Q: What is the target, and where does the binder sit?

A: The target is a stress-response A/B barrel domain-containing protein. An antibody Fv meets it at a site made mostly of loops, with many charged side chains. All structures and binding outcomes here are computed predictions, untested by experiment.

Q: The target sequence is: MIRHCVFMRFRDDVPSLDRQSIYRDLQTLCAKLPGALTITSGANVSPEEGMDKGFSEGFILDFADAAARDAYLVHPEHQEIAGRIVASTAGGTDGVFVFDMEV

The starting Fv is: VH: QVQLQQSGPRLVRPSQTLSLTCAISGDSISRYYRAWSWIRQSPSRGLEWLGRTLWDDSWDNKYAVSVESRITVNPDTSRNQFTLQLNSVTPEDTALYYCARRVYIPSDQTYKFYWGQGTLVTVSS VL: QSALTQPASVSGSPGQSITISCTGTSSDVGDLYPVHWYQQHPDKAPKVLLYEVSKRPSGVSSRFSGSKSGNTASLTISGLQAEDQADYHCQSRTKGKRLVFGGGTKLTVL

The two are predicted to dock like this:
């Protein structure tokens, strides 16, 4: 199983509805993909202050295997959503942290 | 073409409320992707961000911790302006006050402040 | 109280390089990100010099460079010129998405 972790430094002037629509559209896409098992999104609630490096919200998506993760990454709907994420950060891709682990 | 015009008193007595207005032309206060800010500058403290309001289908306010018990930033959509109210002022509130429009510039991938002309406010009896 | 500490003043001669530091002194600023630098000449509003630690807006000379290591950011000015004499401010953001400025550094060109 591949655990795909993605966290963002969204600009504070990005409307809450735009951020919500990103997470909603990810959830809708994952429901269409048989290898996308679960998606969880949220903000950082850790009491360990300063350790998130500004990546204060995001999502975790579990895939059955690497092939399912790869199919998601190239899916046209994912590429559209990823473009909206990158456009909503300060510094583009510098404001996106991605970490995949095998679990 | 966006201009910020400040107005308000230059002298305020201790314990009173400091009130400043920033009028906007060439933009709308209720547009997304802007923050409408107050920043002050004094010799003893340098630049000090005081707070901002922004439109997120309601007005979202954030204030510096140092003044949060005394400050209010109020948007006024009908007049296309925003105000600073700072209660219970002391001589330490003497400063040059700026309003500023903060906007994200996609081509430069950065925020830019567009500053008002500044208002020097003296708190003295 | 500023959560960012800068030296009050620095000086240099024309042609030299100087560095101005900006250090996060509060857990509220975390890893000191982002870092922006502003230049301010007398009687003028500050204007952005560097953003996102090291990026330059168009029109800003490559003599200005920035870096960050841990909780300390640095602005370096190479080939110092008389017009570089100004106040320099660093700026970052807290966890609560509040902005903070450093106390400012007065650069004197001798």

Numbering runs sequentially along each chain, with no antibody scheme. Each step alters the parent, the best design so far. What happens with VL K97Y?

A: This CDR-L3 lysine rests against target D12. The variant is predicted to bind far more weakly. It has no reliable modelled placement, so its contacts are unknown, but losing a flexible, positive side chain beside an aspartate may matter.

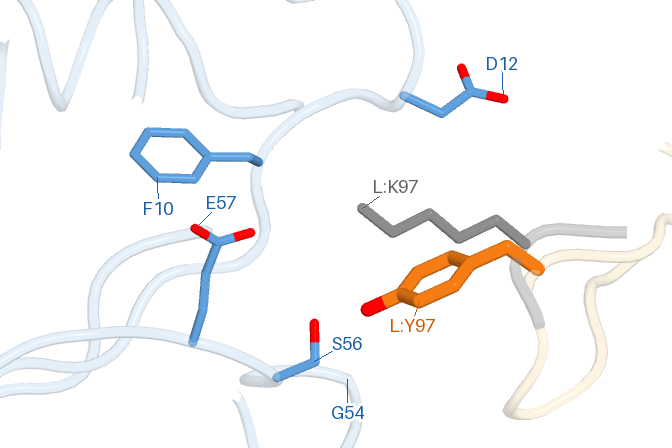
VL K97Y overlaid on the parent's pose near target F10, D12 and E57, with the old side chain gray, the new one orange and the target blue. Throughout, dashed lines are the polar contacts of just the one model drawn; the text counts only contacts that most of the models share.

Q: What about VH Y33R with VH Y111W?

A: VH Y33 lies across target D13, V14 and P15 and hydrogen-bonds to D18. VH Y111 touches target R11 and hydrogen-bonds to D13. Predicted affinity falls sharply. The binding geometry becomes uncertain, and the effects of the two changes cannot be separated.

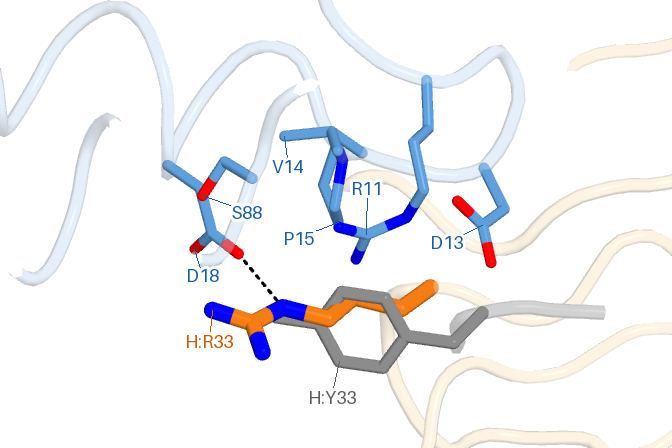
VH Y33R near target D13, V14, P15 and D18.

Q: And VH Y33I alone?

A: This replaces the same tyrosine over target D13 to P15, and is predicted to be strongly deleterious. No dependable complex emerges. Isoleucine is hydrophobic, but probably cannot replace a broad ring whose hydroxyl reaches target D18.

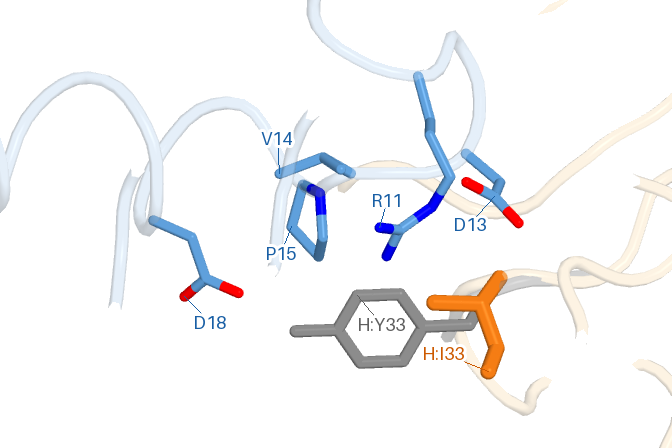
VH Y33I beside target D13, V14, P15 and D18.

Q: How does VH Y32F fare?

A: The tyrosine leans on target P15. Without its hydroxyl, the Fv is predicted to bind much more weakly and cannot be placed with confidence. The parent's contacts do not explain so large an effect.

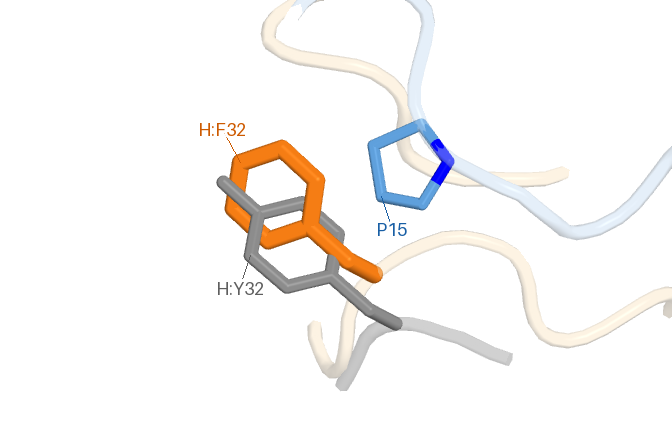
VH Y32F overlaid on the parent's pose beside target P15.

Q: What about VH Y32R with VL K97R?

A: The original residues touch target P15 and D12, respectively. Predicted affinity falls steeply, leaving no trustworthy pose. The VL change keeps its charge while the VH change gives up a ring against proline, but either could be responsible.

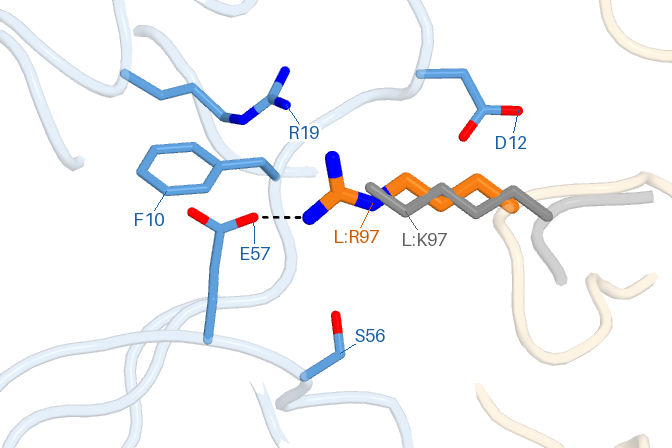
VL K97R near target F10, D12 and E57.

Q: And VH D56H with VL R93S?

A: VH D56 contacts target P15 and S16, hydrogen-bonding to the serine's backbone and side chain. VL R93 grazes target F10 and D12. The pair is predicted to be highly deleterious, and its placement is unresolved. Aspartate often suits an exposed backbone at the start of a helix, as at target S16, though this step does not isolate that effect.

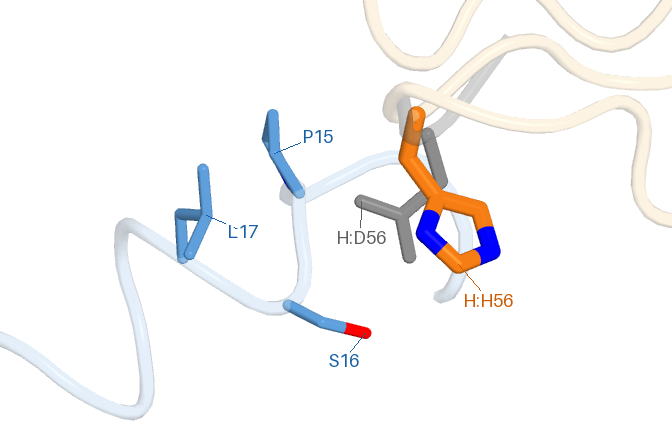
VH D56H overlaid on the parent's pose near target P15, S16 and L17.

Q: What does VL D31V do?

A: This CDR-L1 aspartate sits against target K53. The variant is predicted to bind far more tightly and becomes the parent. The valine itself makes no lasting contact. Instead, VL L32 meets target K53 and VH L54 meets target D12 and D13, while VL Y33 loses its hold on target R9. The benefit seems indirect, perhaps from a change in how the loop settles.

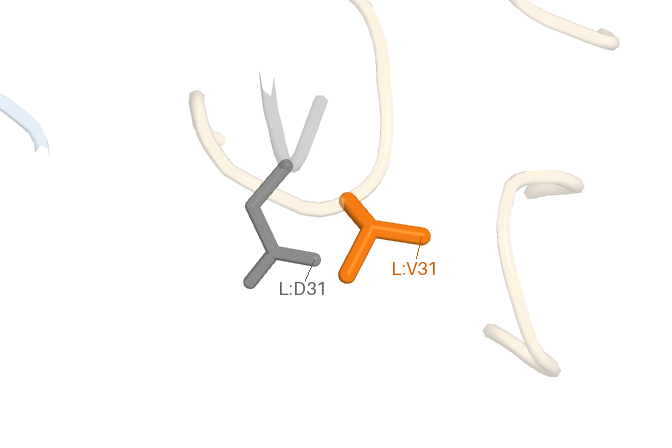
VL D31V, with the previous binder overlaid on the new pose and no target residue near enough to draw.

Q: What about VH R34Q?

A: The arginine only brushes target D13. The change is predicted to be neutral, so the parent stays. Glutamine brushes the same residue, and a contact between VL E52 and target G91 disappears. The positive charge seems to contribute little here.

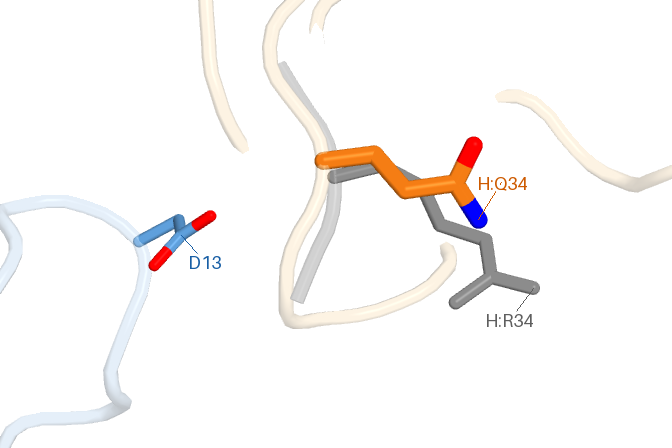
VH R34Q beside target D13.

Q: And VH Y111I?

A: In this parent, the CDR-H3 tyrosine rests on target R11. Predicted affinity falls, and the change is set aside. Isoleucine finds no stable contact and the Fv shifts. VH Y104 moves its hydrogen bond from the backbone of target T89 to that of A87, and VH Y33 gains contact with target D13. However, VH L54 leaves target D13 and VH Q109 leaves target G91, losses that may outweigh the gain.

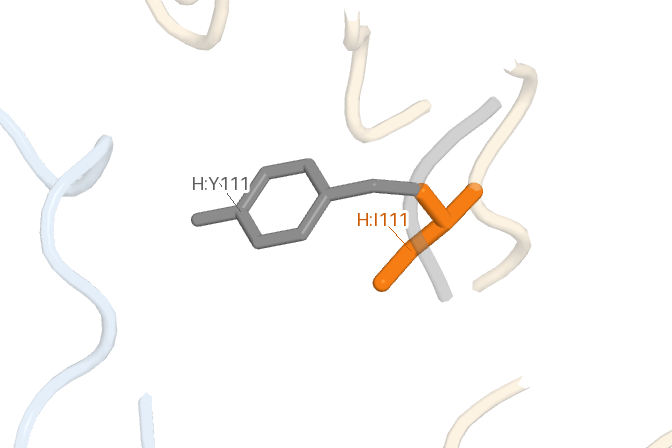
VH Y111I, with the parent overlaid on the new pose and no target residue within drawing range.

Q: How about VH Q109G with VL L32F?

A: VH Q109 touches target G91, while VL L32 touches target K53 and hydrogen-bonds through its backbone to target R9. Predicted affinity is essentially unchanged, and neither change is kept. Phenylalanine preserves the leucine's contacts, and glycine hardly reaches target G91. VH Y104 loses its bond to target T89 and VL E52 its contact with target G91, so these may be dispensable or compensated.

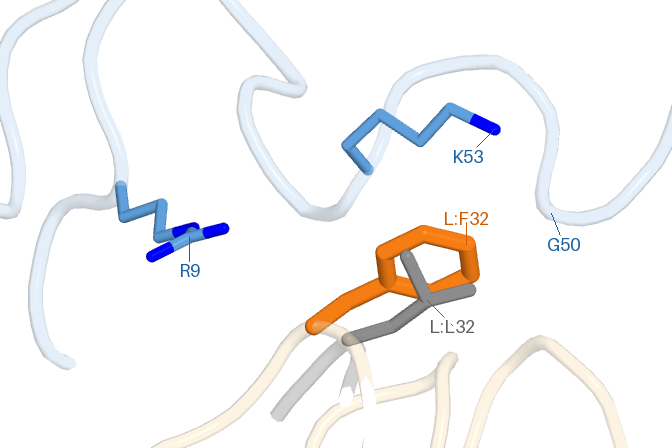
VL L32F near target R9, G50 and K53.

Q: And VH A35I with VL L32F?

A: VH A35 has no persistent target contact, and VL L32 still meets target R9 and K53. Predicted affinity rises, and both changes enter the parent. Isoleucine reaches target D13, while phenylalanine covers target G50 and K53 without the bond to R9. VH Y33 trades its backbone bond to target D13 for packing there, VH L54 leaves that residue, and VH R102 loses a salt bridge to target D12. The larger side chains may fill space better. The previous step hints that isoleucine matters, but neither change appears alone.

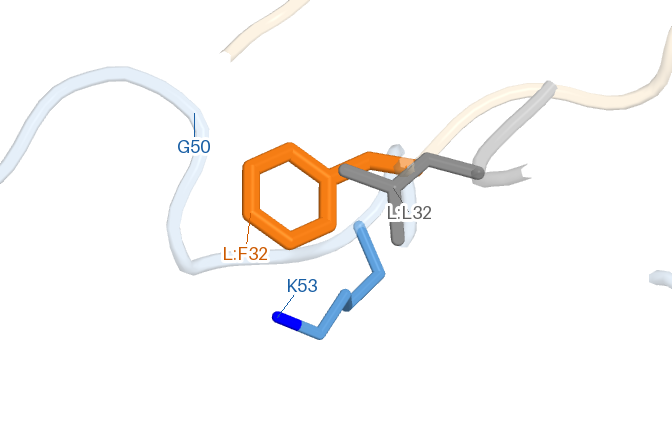
VL L32F beside target G50 and K53.

Q: What happens with VH Y33D?

A: The tyrosine spans target D13, V14 and P15 and bonds to D18. This variant is predicted to bind far more weakly. Aspartate puts a negative charge close to target D13. Repulsion probably adds to the damage, but the earlier isoleucine result suggests that losing the tyrosine is costly in itself.

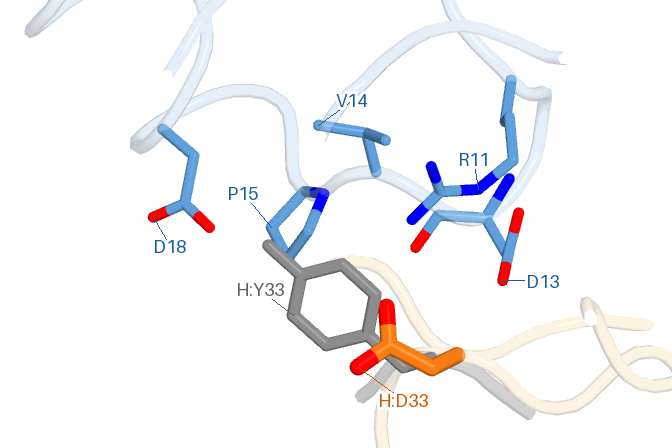
VH Y33D near target D13, V14, P15 and D18.

Q: What about VH Y32F with VH R34D?

A: VH Y32 lies against target P15, and VH R34 skims target D13. Together the changes are predicted to be strongly deleterious. Both contacts persist, while VH Y33 loses target V14 and VH R102 gains a salt bridge to target D13. Another acid near that aspartate may be unfavorable, but VH Y32F was also costly alone in the starting design.

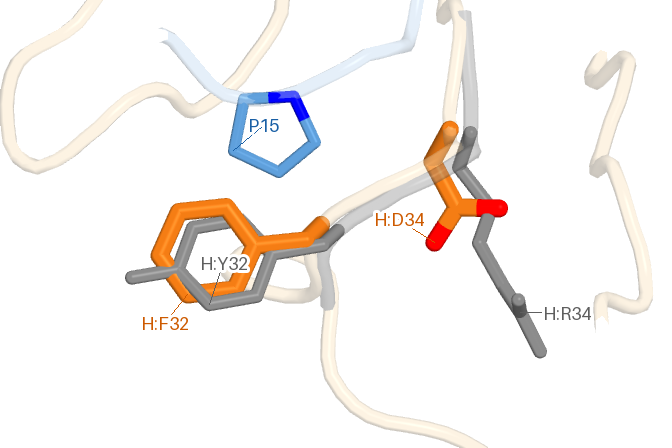
VH Y32F and VH R34D, shown with target P15.

Q: And VH Y111I on the current parent?

A: Here the tyrosine contacts target R11 and D13, with a hydrogen bond to the latter. The change is predicted to be beneficial and is carried forward. Isoleucine only grazes target R11, but VH Y33 regains its backbone-to-backbone bond with target D13. The same change lowered predicted affinity before VH I35 and VL F32 were present. Perhaps they steady the pose enough for a smaller side chain to help CDR-H1 settle.

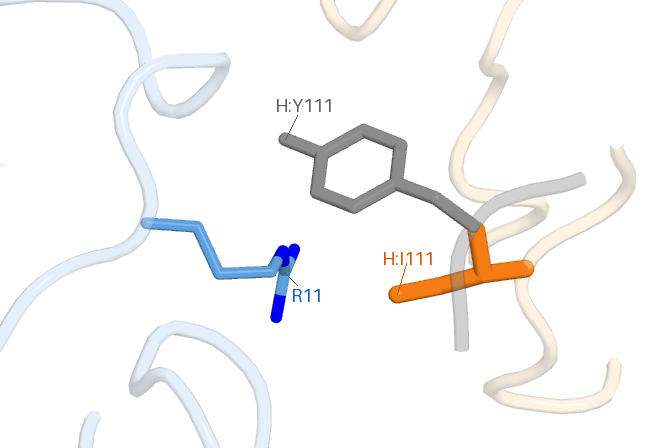
VH Y111I near target R11, with the previous binder overlaid on the new pose.

Q: How does VH Y32E with VL K95G fare?

A: VH Y32 touches target P15, while VL K95 forms a salt bridge with target E49 and lies against G50. The pair is predicted to bind more weakly. Glutamate still meets the proline, but glycine makes no lasting contact. The lost salt bridge, the lost ring or both could account for this.

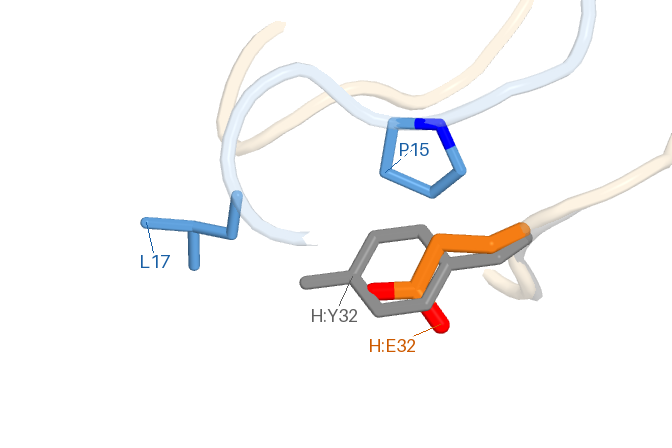
VH Y32E beside target P15 and L17.

Q: What about VL E52R with VL R93E?

A: In this parent, VL E52 hydrogen-bonds to the backbone of target G91, and VL R93 forms a salt bridge with target D12. Predicted affinity falls a long way. Neither new side chain holds a contact, VH Y33 loses its backbone bond to target D13, and VL F32 leaves target K53. New links from VH R52 to target D12 and from VL K97 to the backbone of target F10 apparently cannot offset the two charge reversals.

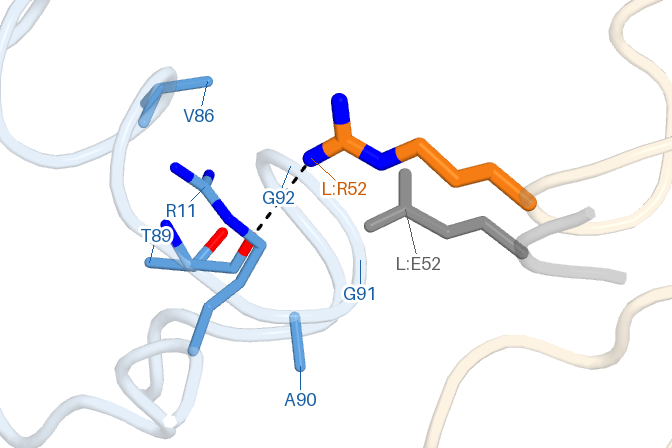
VL E52R near target R11, T89, A90 and G91.

Q: And VH Y104P?

A: This tyrosine lies along target R11 and hydrogen-bonds to the backbone of A87. Proline is predicted to be highly deleterious. It touches target D13 instead, while VH Y33 gains packing against target D18 but loses its backbone bond to D13. Proline lacks the tyrosine's reach and may also distort CDR-H3.

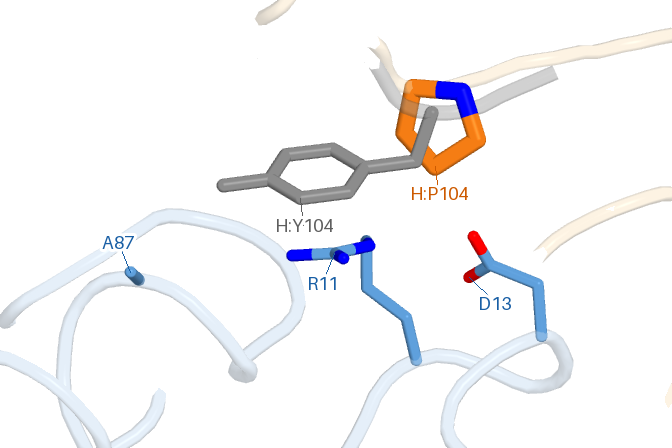
VH Y104P near target R11, D13 and A87.

Q: What does VL R93L do?

A: It removes the arginine paired with target D12. Predicted affinity stays about level, and the parent is retained. Leucine has no steady partner, but VH R52 and VH K62 form salt bridges with target D12, and VL P34 meets target G91. Neighboring positive residues seem able to take over.

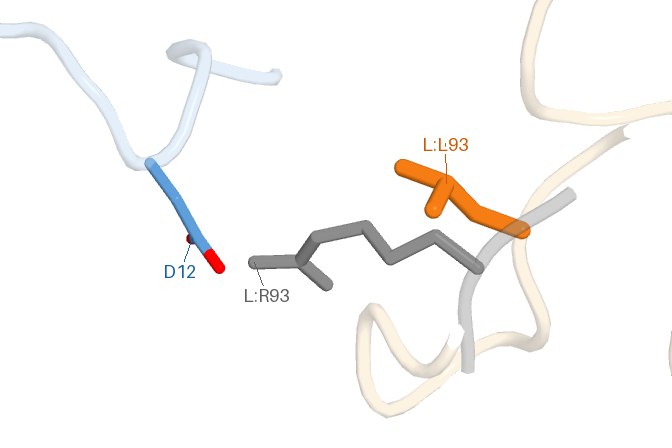
VL R93L beside target D12.

Q: Which design comes out best overall?

A: The one carrying VH A35I, VH Y111I, VL D31V and VL L32F. It is predicted to bind far more tightly than the start, with a confidently modelled interface.

Its sequence is: VH: QVQLQQSGPRLVRPSQTLSLTCAISGDSISRYYRIWSWIRQSPSRGLEWLGRTLWDDSWDNKYAVSVESRITVNPDTSRNQFTLQLNSVTPEDTALYYCARRVYIPSDQTIKFYWGQGTLVTVSS VL: QSALTQPASVSGSPGQSITISCTGTSSDVGVFYPVHWYQQHPDKAPKVLLYEVSKRPSGVSSRFSGSKSGNTASLTISGLQAEDQADYHCQSRTKGKRLVFGGGTKLTVL

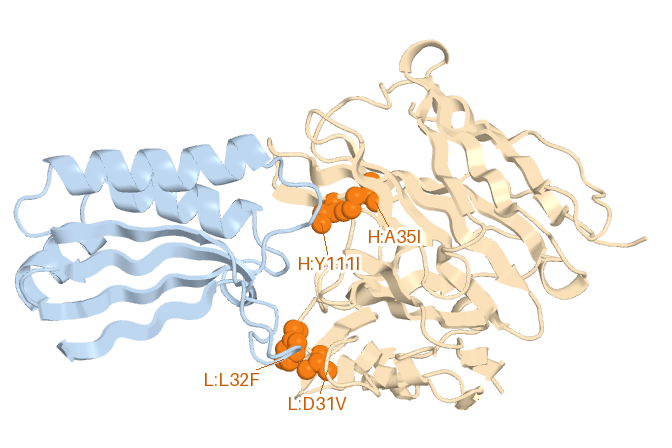
The final complex, with the target pale blue, the binder pale orange and side chains that differ from the start as orange spheres.

Q: What does this target want from a binder?

A: The predictions favor close coverage of the target stretch from R11 to D18. That means tyrosines at VH 32 and 33 around target P15, and another at VH 104 reaching from target R11 to the backbone of A87. The best design also bonds VH D56 to target S16 and sets aliphatic VH I35 and L54 against target D13 and D12.

On the VL side, the predictions favor valine over aspartate at 31. Aromatic VL F32 and Y33 cover target R9, K53 and G54, VL K95 pairs with target E49, and VL E52 bonds to the backbone of target G91, although no single change isolates these roles. Target D12 appears to accept a positive partner from either chain.

The predictions argue against replacing those three VH tyrosines, putting acids near target D13, or reversing the charges at VL 52 and 93 together. Isoleucine at VH 111 is favored only with VH I35 and VL F32 in place, so a change is best judged in the design that will carry it.